# Designing a minibinder against a phage modifier of transcription

How can a small helical protein cover an oily surface without stranding the polar groups around it? That was the problem posed by a modifier of transcription from Caudoviricetes, the tailed phages. Its site combined aromatic and aliphatic side chains, largely on strands, with charged residues and exposed backbone.

Target sequence, possibly one domain of the protein: MITIGEIKRVSTASRSKAAGRLVEVVGLRTNGMGRIKEVKVRIIPSFGRQDTQYAYVSPKFLETHVSAHFASTEPNVQFKWALCKGVEFITDKEFDYIDEYGYPSKTDTMCGFISDQWVEDGEKLYNIVFLGDFRVVKESEITRYVSPRKA

Starting binder, 71 residues: MSEEEKLEELMYDALEEVLMELMIRAGKSPMSRKKYRAMAKEMLADPEFREMAKEIVKRWLRYYEKLLKEQ

In silico complex, binder last:
Amino acid sequence: MITIGEIKRVSTASRSKAAGRLVEVVGLRTNGMGRIKEVKVRIIPSFGRQDTQYAYVSPKFLETHVSAHFASTEPNVQFKWALCKGVEFITDKEFDYIDEYGYPSKTDTMCGFISDQWVEDGEKLYNIVFLGDFRVVKESEITRYVSPRKA
Amino acid sequence: MSEEEKLEELMYDALEEVLMELMIRAGKSPMSRKKYRAMAKEMLADPEFREMAKEIVKRWLRYYEKLLKEQ
Repeated sequence: MITIGEIKRVSTASRSKAAGRLVEVVGLRTNGMGRIKEVKVRIIPSFGRQDTQYAYVSPKFLETHVSAHFASTEPNVQFKWALCKGVEFITDKEFDYIDEYGYPSKTDTMCGFISDQWVEDGEKLYNIVFLGDFRVVKESEITRYVSPRKA
Repeated sequence: MSEEEKLEELMYDALEEVLMELMIRAGKSPMSRKKYRAMAKEMLADPEFREMAKEIVKRWLRYYEKLLKEQ
């Protein structure tokens, strides 16, 4: 059942720009048979962004957003990497960075905070908060926790 | 704005975003930005967590020179 005002997560299988994001249901579009064909959603914005984005998604891609604060969304599934922890993950492309000596370099490793975890088609997936962006990665793409440096 | 102030602001921005997502996935009503910032302050009071968060934002500054300008 899909209700206006519900918070849902959009499956990464969706081709919508909302894929992998948390959304609020703001509209329902039915066909002549009363079946829901499309759902209008508001993409929940990242802090630091002020633009409001809407998308239309098929109801089959709207997943129940579950679980208590800091709890697994799949109680029978073991997730290797914990919510709210900082992790490193590998990417498909290289990014420019300034290395520890001040020189330009490239890296295929990024870091961020885990804000969500779930299973999709048997695959363990994680949402990584990267300031100004979100990244969905596989469990195997996360390499280690970010360790604090000792004083 | 000093470099230390930039790091502090980035840590708060990131944690507020994480907290908002965690609250929404728990089915709780959205809170004000001020409330999320207060919660982030509590998290950053833990020295181990604070140093981890600081390391992440320092790496962000090294990875993308535009990161701060595109917020």

All structures and binding outcomes here came from prediction, and none from measurement.

In the starting model, binder helices 1 and 3 converged on target F113, while binder R25, E55 and R59 formed salt bridges with target D116, R149 and E88, respectively. Each step applied several script-chosen edits to the incumbent, the best design so far, so explanations for individual edits are inferences. Edits always refer to the binder.

## 1. A14M, E48M, I56D and R59F

As far as binding the target went, these edits were predicted to be highly detrimental. The variant had no reliable placement, leaving only the old contacts as evidence. Binder I56 had rested on target G86, C111, G112, F113 and V146, where an aspartate would probably bury an unpaired charge. R59F also removed the partner of target E88. Binder A14 and E48 had only grazed the target. The starting design remained the incumbent.

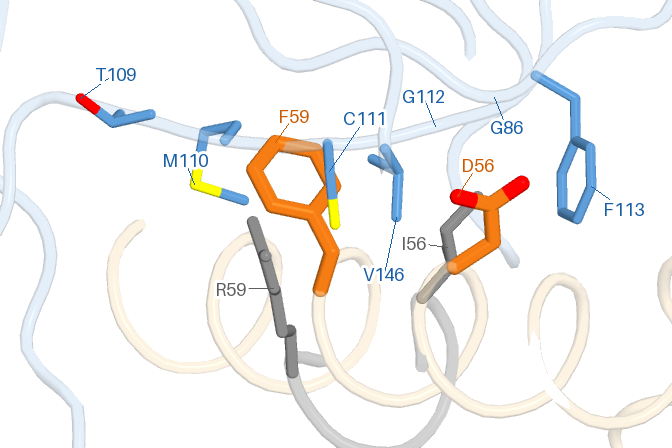
I56D and R59F are overlaid on the earlier pose near target C111, F113 and V146, with old side chains gray, new ones orange and target residues blue. Here and below, any dashes link polar atoms that lie close in one sampled model; only those that persist from model to model count as bonds in the text.

## 2. I24A and P30G

Relative to the incumbent, this pair strengthened the predicted association. In helix 1, binder I24 had lain against target I7. The smaller alanine met target H65 and V66 instead and made a backbone hydrogen bond with target S67, suggesting a closer approach. Binder G30, in the following loop, brushed target E6 and I7, and binder Y36 now packed against that isoleucine. Both edits were carried forward.

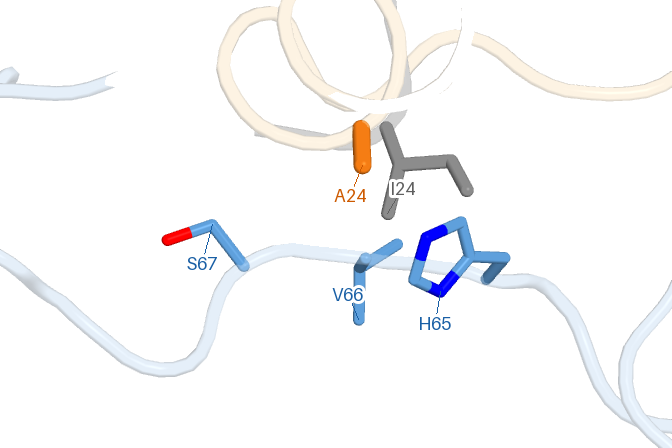
I24A is shown beside target H65, V66 and S67, with the old binder overlaid on the new pose.

## 3. A24Y, G30L, R33Q and F49L

Against the target, these edits made for a much worse binder in the prediction. Binder Y24 hydrogen-bonded to target E63 and the backbone of target H65, but gave up the backbone bond to target S67. Binder L30 reached target I7, and binder Q33 bonded to target R42, while F49L lost contact with target C84. Elsewhere, binder E21 lost its bond to target H65, and binder Y36 left target I7. Bulk at positions 24 and 30 may have disturbed the fit. The edits were discarded.

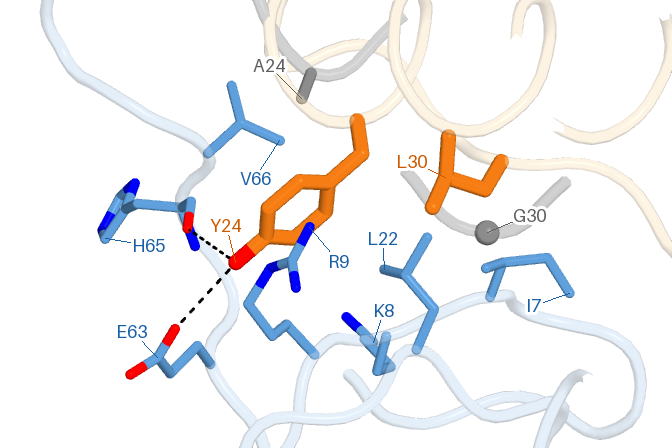
A24Y and G30L are shown with target I7, R9, L22, E63, H65 and V66.

## 4. G30K and M31A

The predicted binding verdict for this loop pair was that it worsened. Binder K30 formed a salt bridge with target E24 but sat near the positive target R42. At position 31, the backbone hydrogen bond to target I7 disappeared. Alanine has the same backbone groups as methionine, so the loop had probably moved. The incumbent stood.

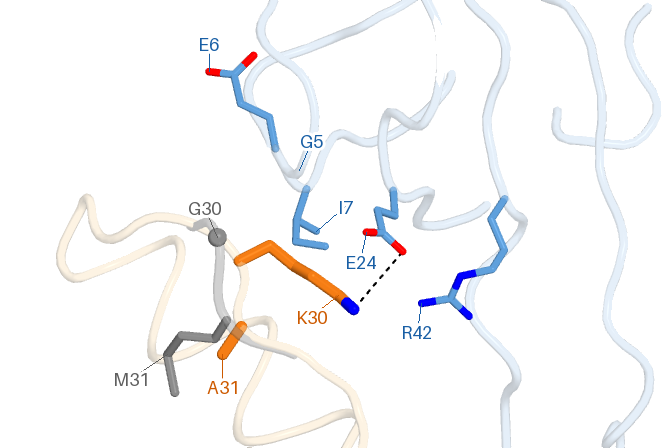
G30K and M31A are shown near target I7, E24 and R42, with the old binder overlaid on the new pose.

## 5. E17L and M20I

For binding the target, these helix 1 edits were computed to be beneficial. Binder E17 had placed a carboxylate against target V129 and G132. Leucine kept those neighbors and added target F134, plausibly a better match for a nonpolar patch. Binder M20 had only skimmed target L22 and H65, whereas the branched isoleucine packed against both and against target I7. Both edits entered the incumbent.

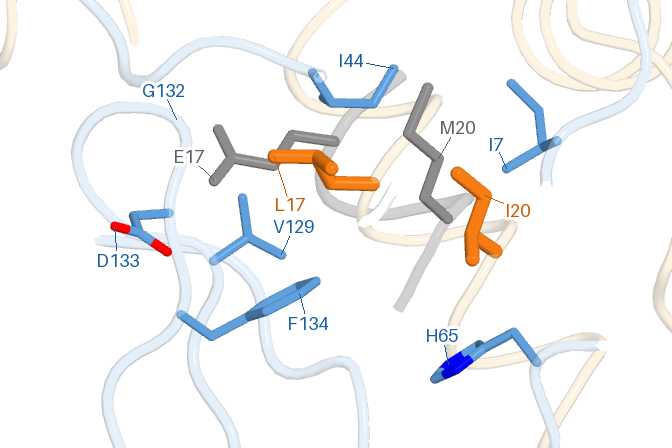
E17L and M20I are shown with target I7, H65, V129, G132 and F134.

## 6. L22V and I56F

Compared with the incumbent, this pair greatly weakened the predicted association. No dependable complex emerged. Valine may have been too short to replace binder L22 against target L83, C84 and S115. Phenylalanine, though nonpolar, may have been too large for the seat of binder I56 beside target G112 and F113. Neither edit was kept.

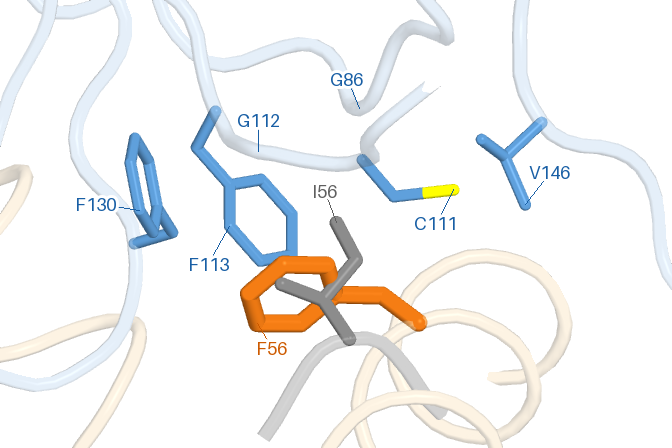
I56F is shown with target G86, C111, G112, F113 and V146.

## 7. G27T and R62H

These edits made for a far worse predicted binder. Locally they looked attractive: binder T27, in the loop, hydrogen-bonded to target D116, and binder H62, in helix 3, pressed against target I98, which arginine had only brushed. However, the whole binder shifted, and its L17 left target V129, G132 and F134. That loss may have outweighed the gains. The incumbent was unchanged.

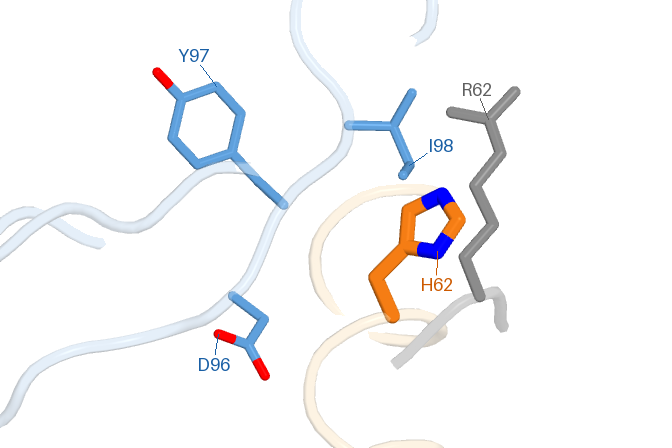
R62H is shown beside target D96, Y97 and I98, with the old binder overlaid on the new pose.

## 8. E21D, R25H, R33Y and F49M

With these edits, the computed verdict on binding improved. Binder E21 had hydrogen-bonded to target H65. The shorter aspartate bonded to target S115 and N127 as well, which may have compensated for the negative target D116 nearby. R25H exchanged a salt bridge with target D116 for a hydrogen bond and packed against target H69.

In helix 2, R33Y removed a positive charge near target R42 and added packing on target I44, while keeping contact with target I7 and E24 and a backbone bond to target G5. F49M loosened contact with target C84 and may simply have been tolerated. All four edits were carried forward, with none individually proven.

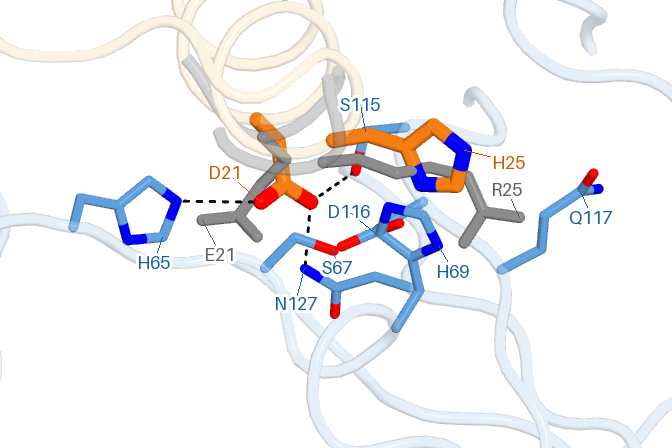
E21D and R25H are shown with target H65, H69, S115, D116 and N127.

## 9. L22Y, M52F, A53G and R59K

As far as predicted binding went, this set was severely detrimental. The variant could not be placed with confidence. Aromatic rings may have crowded the space binder L22 had filled by target L83 and C84, and that of binder M52 by target K85, G86 and F113. A53G removed a methyl group from contact with target F113 and put a poor helix former in helix 3. R59K preserved the charge facing target E88. The set was dropped.

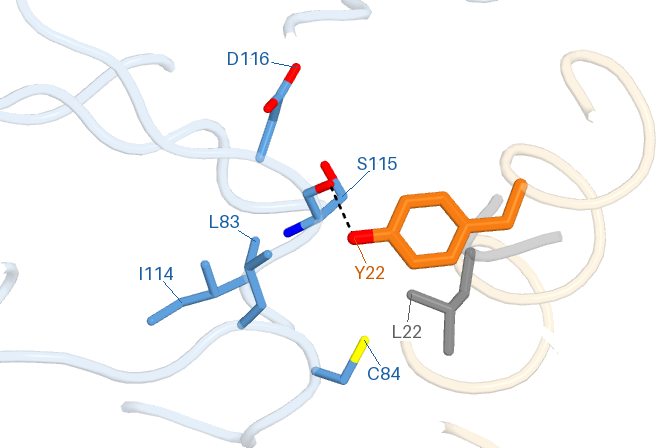
L22Y is shown with target L83, C84 and S115.

## 10. A14E and K66M

Relative to the incumbent, these edits sharply weakened the modelled association. Binder A14 had nestled against target F113. Glutamate bonded instead to the backbone of target G132, the pose shifted, and binder L17 lost target F134. Binder M66 found packing on target D96, Y97 and I98, where lysine had made no lasting contact, but the longer side chain at position 14 may have cost more. Neither edit survived.

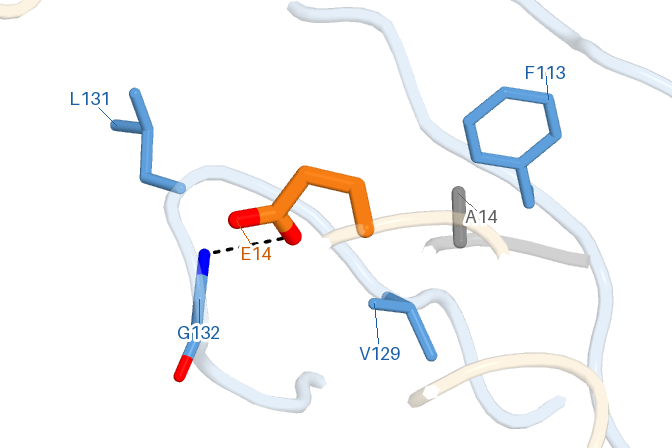
A14E is shown with target F113, V129, L131 and G132.

## 11. L22F and Y63K

Against the target, this pair was expected to make a much worse binder. Binder F22 retained target L83 and C84 and added target S115, although binder H25 stopped packing on target D116. The clearer loss came just beyond helix 3, where binder Y63 had covered target Y97 and M110. Lysine offered only a hydrogen bond to the backbone of target T109, probably a poor substitute for the ring. The incumbent held.

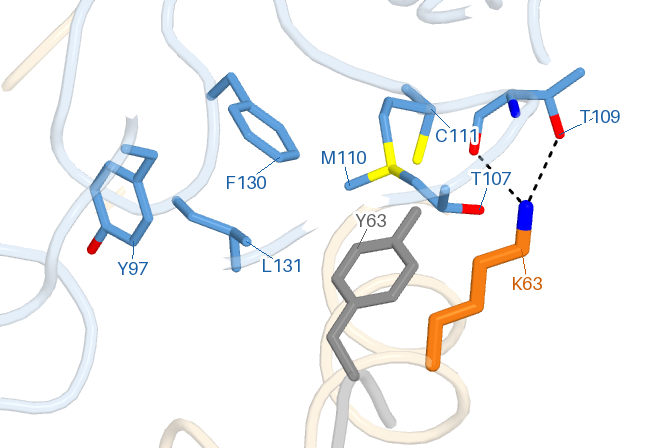
Y63K is shown with target Y97, T109 and M110.

## 12. D13Q, G30P, Y33R and R62G

The modelled binding verdict worsened with these edits. Restoring arginine at binder position 33 gave a salt bridge with target E24, but lost target I44 and put positive charge back near target R42. R62G removed a hydrogen bond to the backbone of target I98. Binder P30 met target T64, while position 13 stayed out of contact. As in step 4, pairing with target E24 came without an overall gain. The edits were set aside.

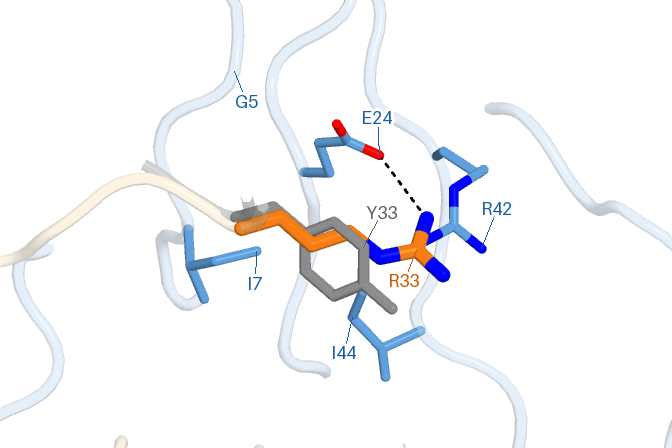
Y33R is shown with target I7, E24, R42 and I44.

## 13. E9Q and L17F

For binding the target, this pair was predicted to be detrimental. Binder position 9 made no lasting contact in either form. Binder F17 kept the leucine's neighbors and reached target L22 and I44 too, while binder H25 lost target H69. The ring may have nudged helix 1, but the contacts did not clearly explain the decline. Neither edit was retained.

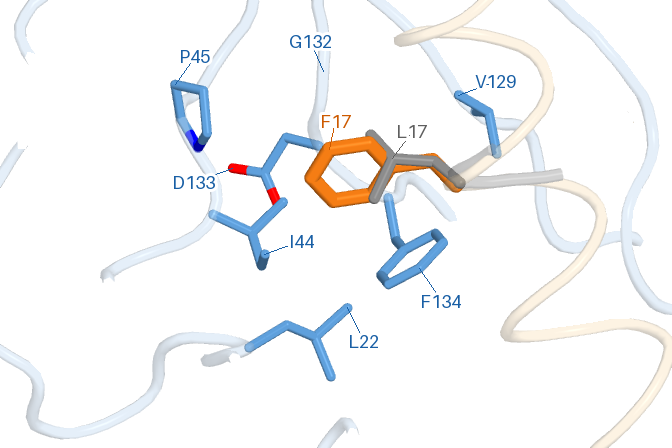
L17F is shown with target L22, I44, V129, G132 and F134.

## 14. D13N, L17N, Y33Q and Q71G

Measured against the incumbent's model, these edits greatly weakened the predicted association. Binder N13 hydrogen-bonded to target Q50, binder N17 to the backbone of target P45, and binder Q33 to target R42. In exchange, the packing of binder L17 and Y33 was lost. Exposed hydrogen bonds compete with water, so they probably could not repay the loss of buried nonpolar surface. The terminal position 71 stayed clear of the target. The incumbent remained.

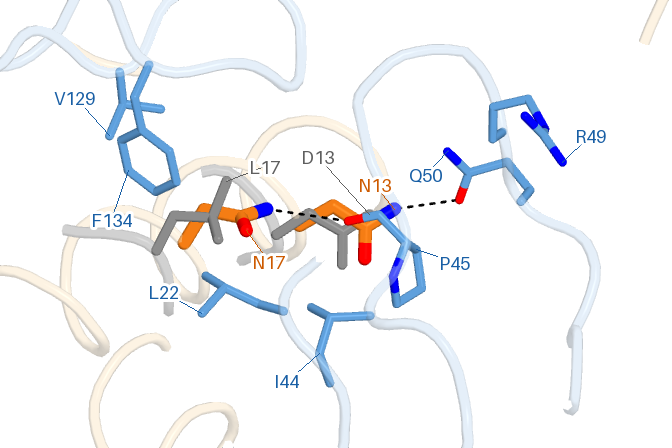
L17N and D13N are shown with target P45, Q50, V129 and F134.

## 15. L10V and L22K

This pair made for a worse binder in the computed comparison. Binder V10 still touched target F47, as leucine had. Binder K22 kept target C84 but lost target L83, and the neighboring binder D21 lost its bond to target H65. A charged side chain seemed a poor match for this nonpolar spot. Both edits were rejected.

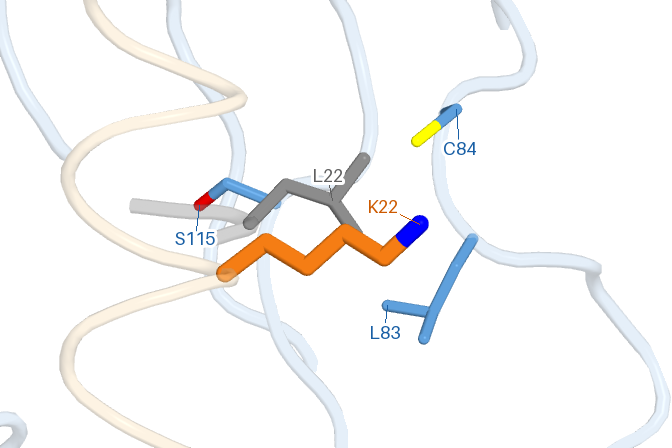
L22K is shown with target L83, C84 and S115.

## 16. R37E, E51R, A53K and L61M

Here the predicted verdict was that binding worsened greatly. No trustworthy pose was found. Binder A53 had sat against target F113, making a long, charged lysine there a likely culprit. The other edits altered helix 3 residues that had touched target P148 (binder E51) and target F47 (binder L61), and reversed a charge away from the interface (binder R37). None was adopted.

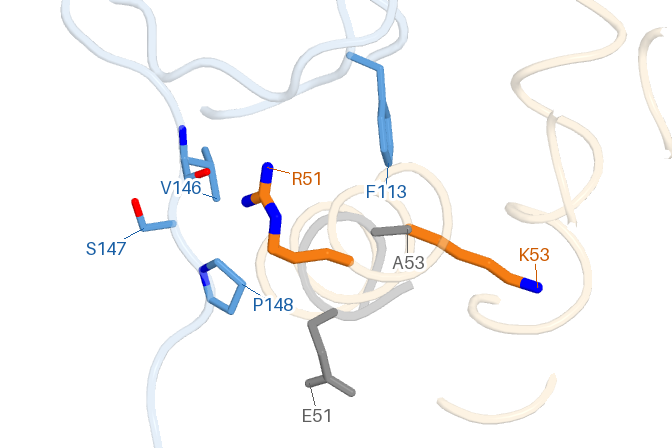
E51R and A53K are overlaid on the earlier pose near target F113, V146 and P148.

## 17. A14Q and A24K

As far as binding went, these edits were modelled as strongly detrimental. The binder's position became uncertain. Both replaced helix 1 alanines that had lain directly on the target, position 14 against target F113 and position 24 against target H65. Every enlargement tried at either alanine had come in a much poorer variant, suggesting limited room. The incumbent kept both.

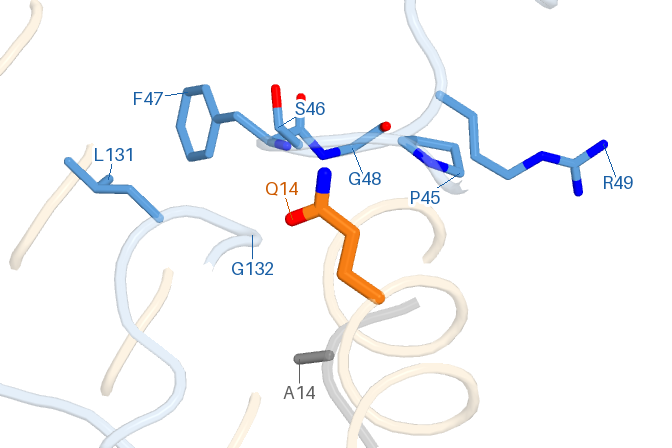
A14Q is overlaid on the earlier pose near target F47, L131 and G132.

## 18. D21H and M31Y

Relative to the incumbent, this pair weakened the expected association by a wide margin. Binder H21 removed the like-charge pairing with target D116 and still bonded to target S115 and N127, but no longer to target H65. Binder Y31 only grazed target E24, and the backbone bond to target I7 vanished, as it had with alanine. Either loss could have mattered. The pair was discarded.

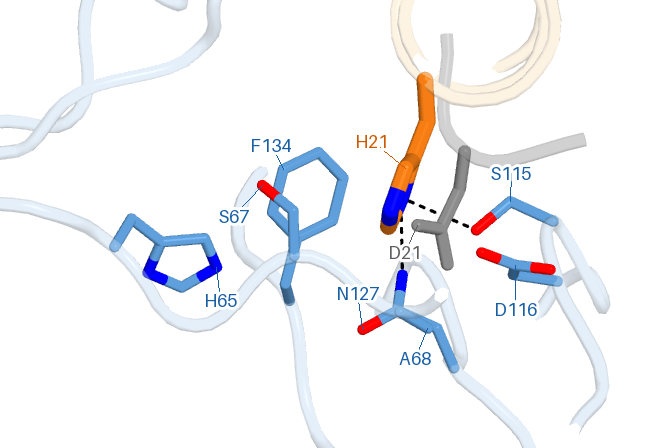
D21H is shown with target H65, S115, D116, N127 and F134.

## 19. M52F and Y63I

Against the target, these edits made for a far worse binder by prediction. The model gave no credible arrangement. As in step 9, a rigid ring replaced the flexible binder M52 beside target G86 and F113. As in step 11, the tyrosine covering target Y97 and M110 was removed, and this time its replacement was nonpolar. The incumbent stayed in place.

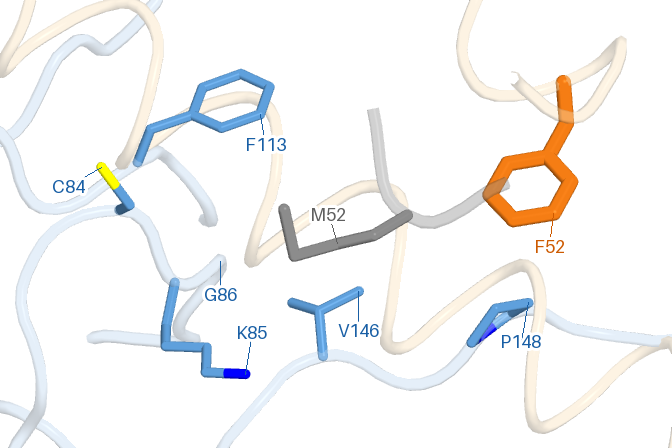
M52F is overlaid on the earlier pose near target K85, G86 and F113.

## The resulting design

The best design was the one from step 8, carrying E17L, M20I, E21D, I24A, R25H, P30G, R33Y and F49M. It was predicted to bind far better than the start, with a confidently modelled interface.

Final sequence: MSEEEKLEELMYDALELVLIDLMAHAGKSGMSYKKYRAMAKEMLADPEMREMAKEIVKRWLRYYEKLLKEQ

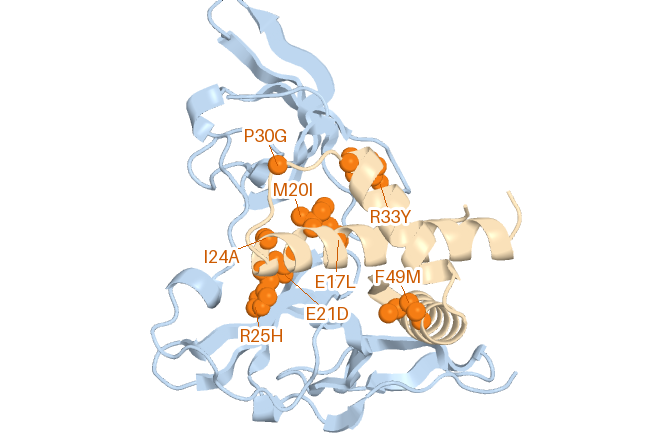
The whole final complex is shown with the target pale blue, the binder pale orange and the side chains that differ from the start as orange spheres.

## What this target wanted

No edit was tested alone, so these preferences remained inferences. The predictions favored a closely fitted nonpolar cover over target F113, made by binder A14, L15, V18, M52, A53, I56 and W60. Around it, they favored medium aliphatic side chains: binder L17 by target V129 and F134, binder I20 by target I7, and binder L22 by target L83 and C84. Tyrosine suited binder position 33, by target I7 and I44, and position 63, by target Y97 and M110.

For polar contacts, they favored binder D21 among target H65, S115 and N127, and binder H25 by target D116. The best model also retained binder E55 and R59 opposite target R149 and E88, and the backbone bond from binder M31 to target I7.

The predictions argued against enlarging binder A14, A24, G30 or A53, placing rings at binder positions 17, 22, 52 or 56, burying charge, and trading fitted nonpolar packing for surface hydrogen bonds.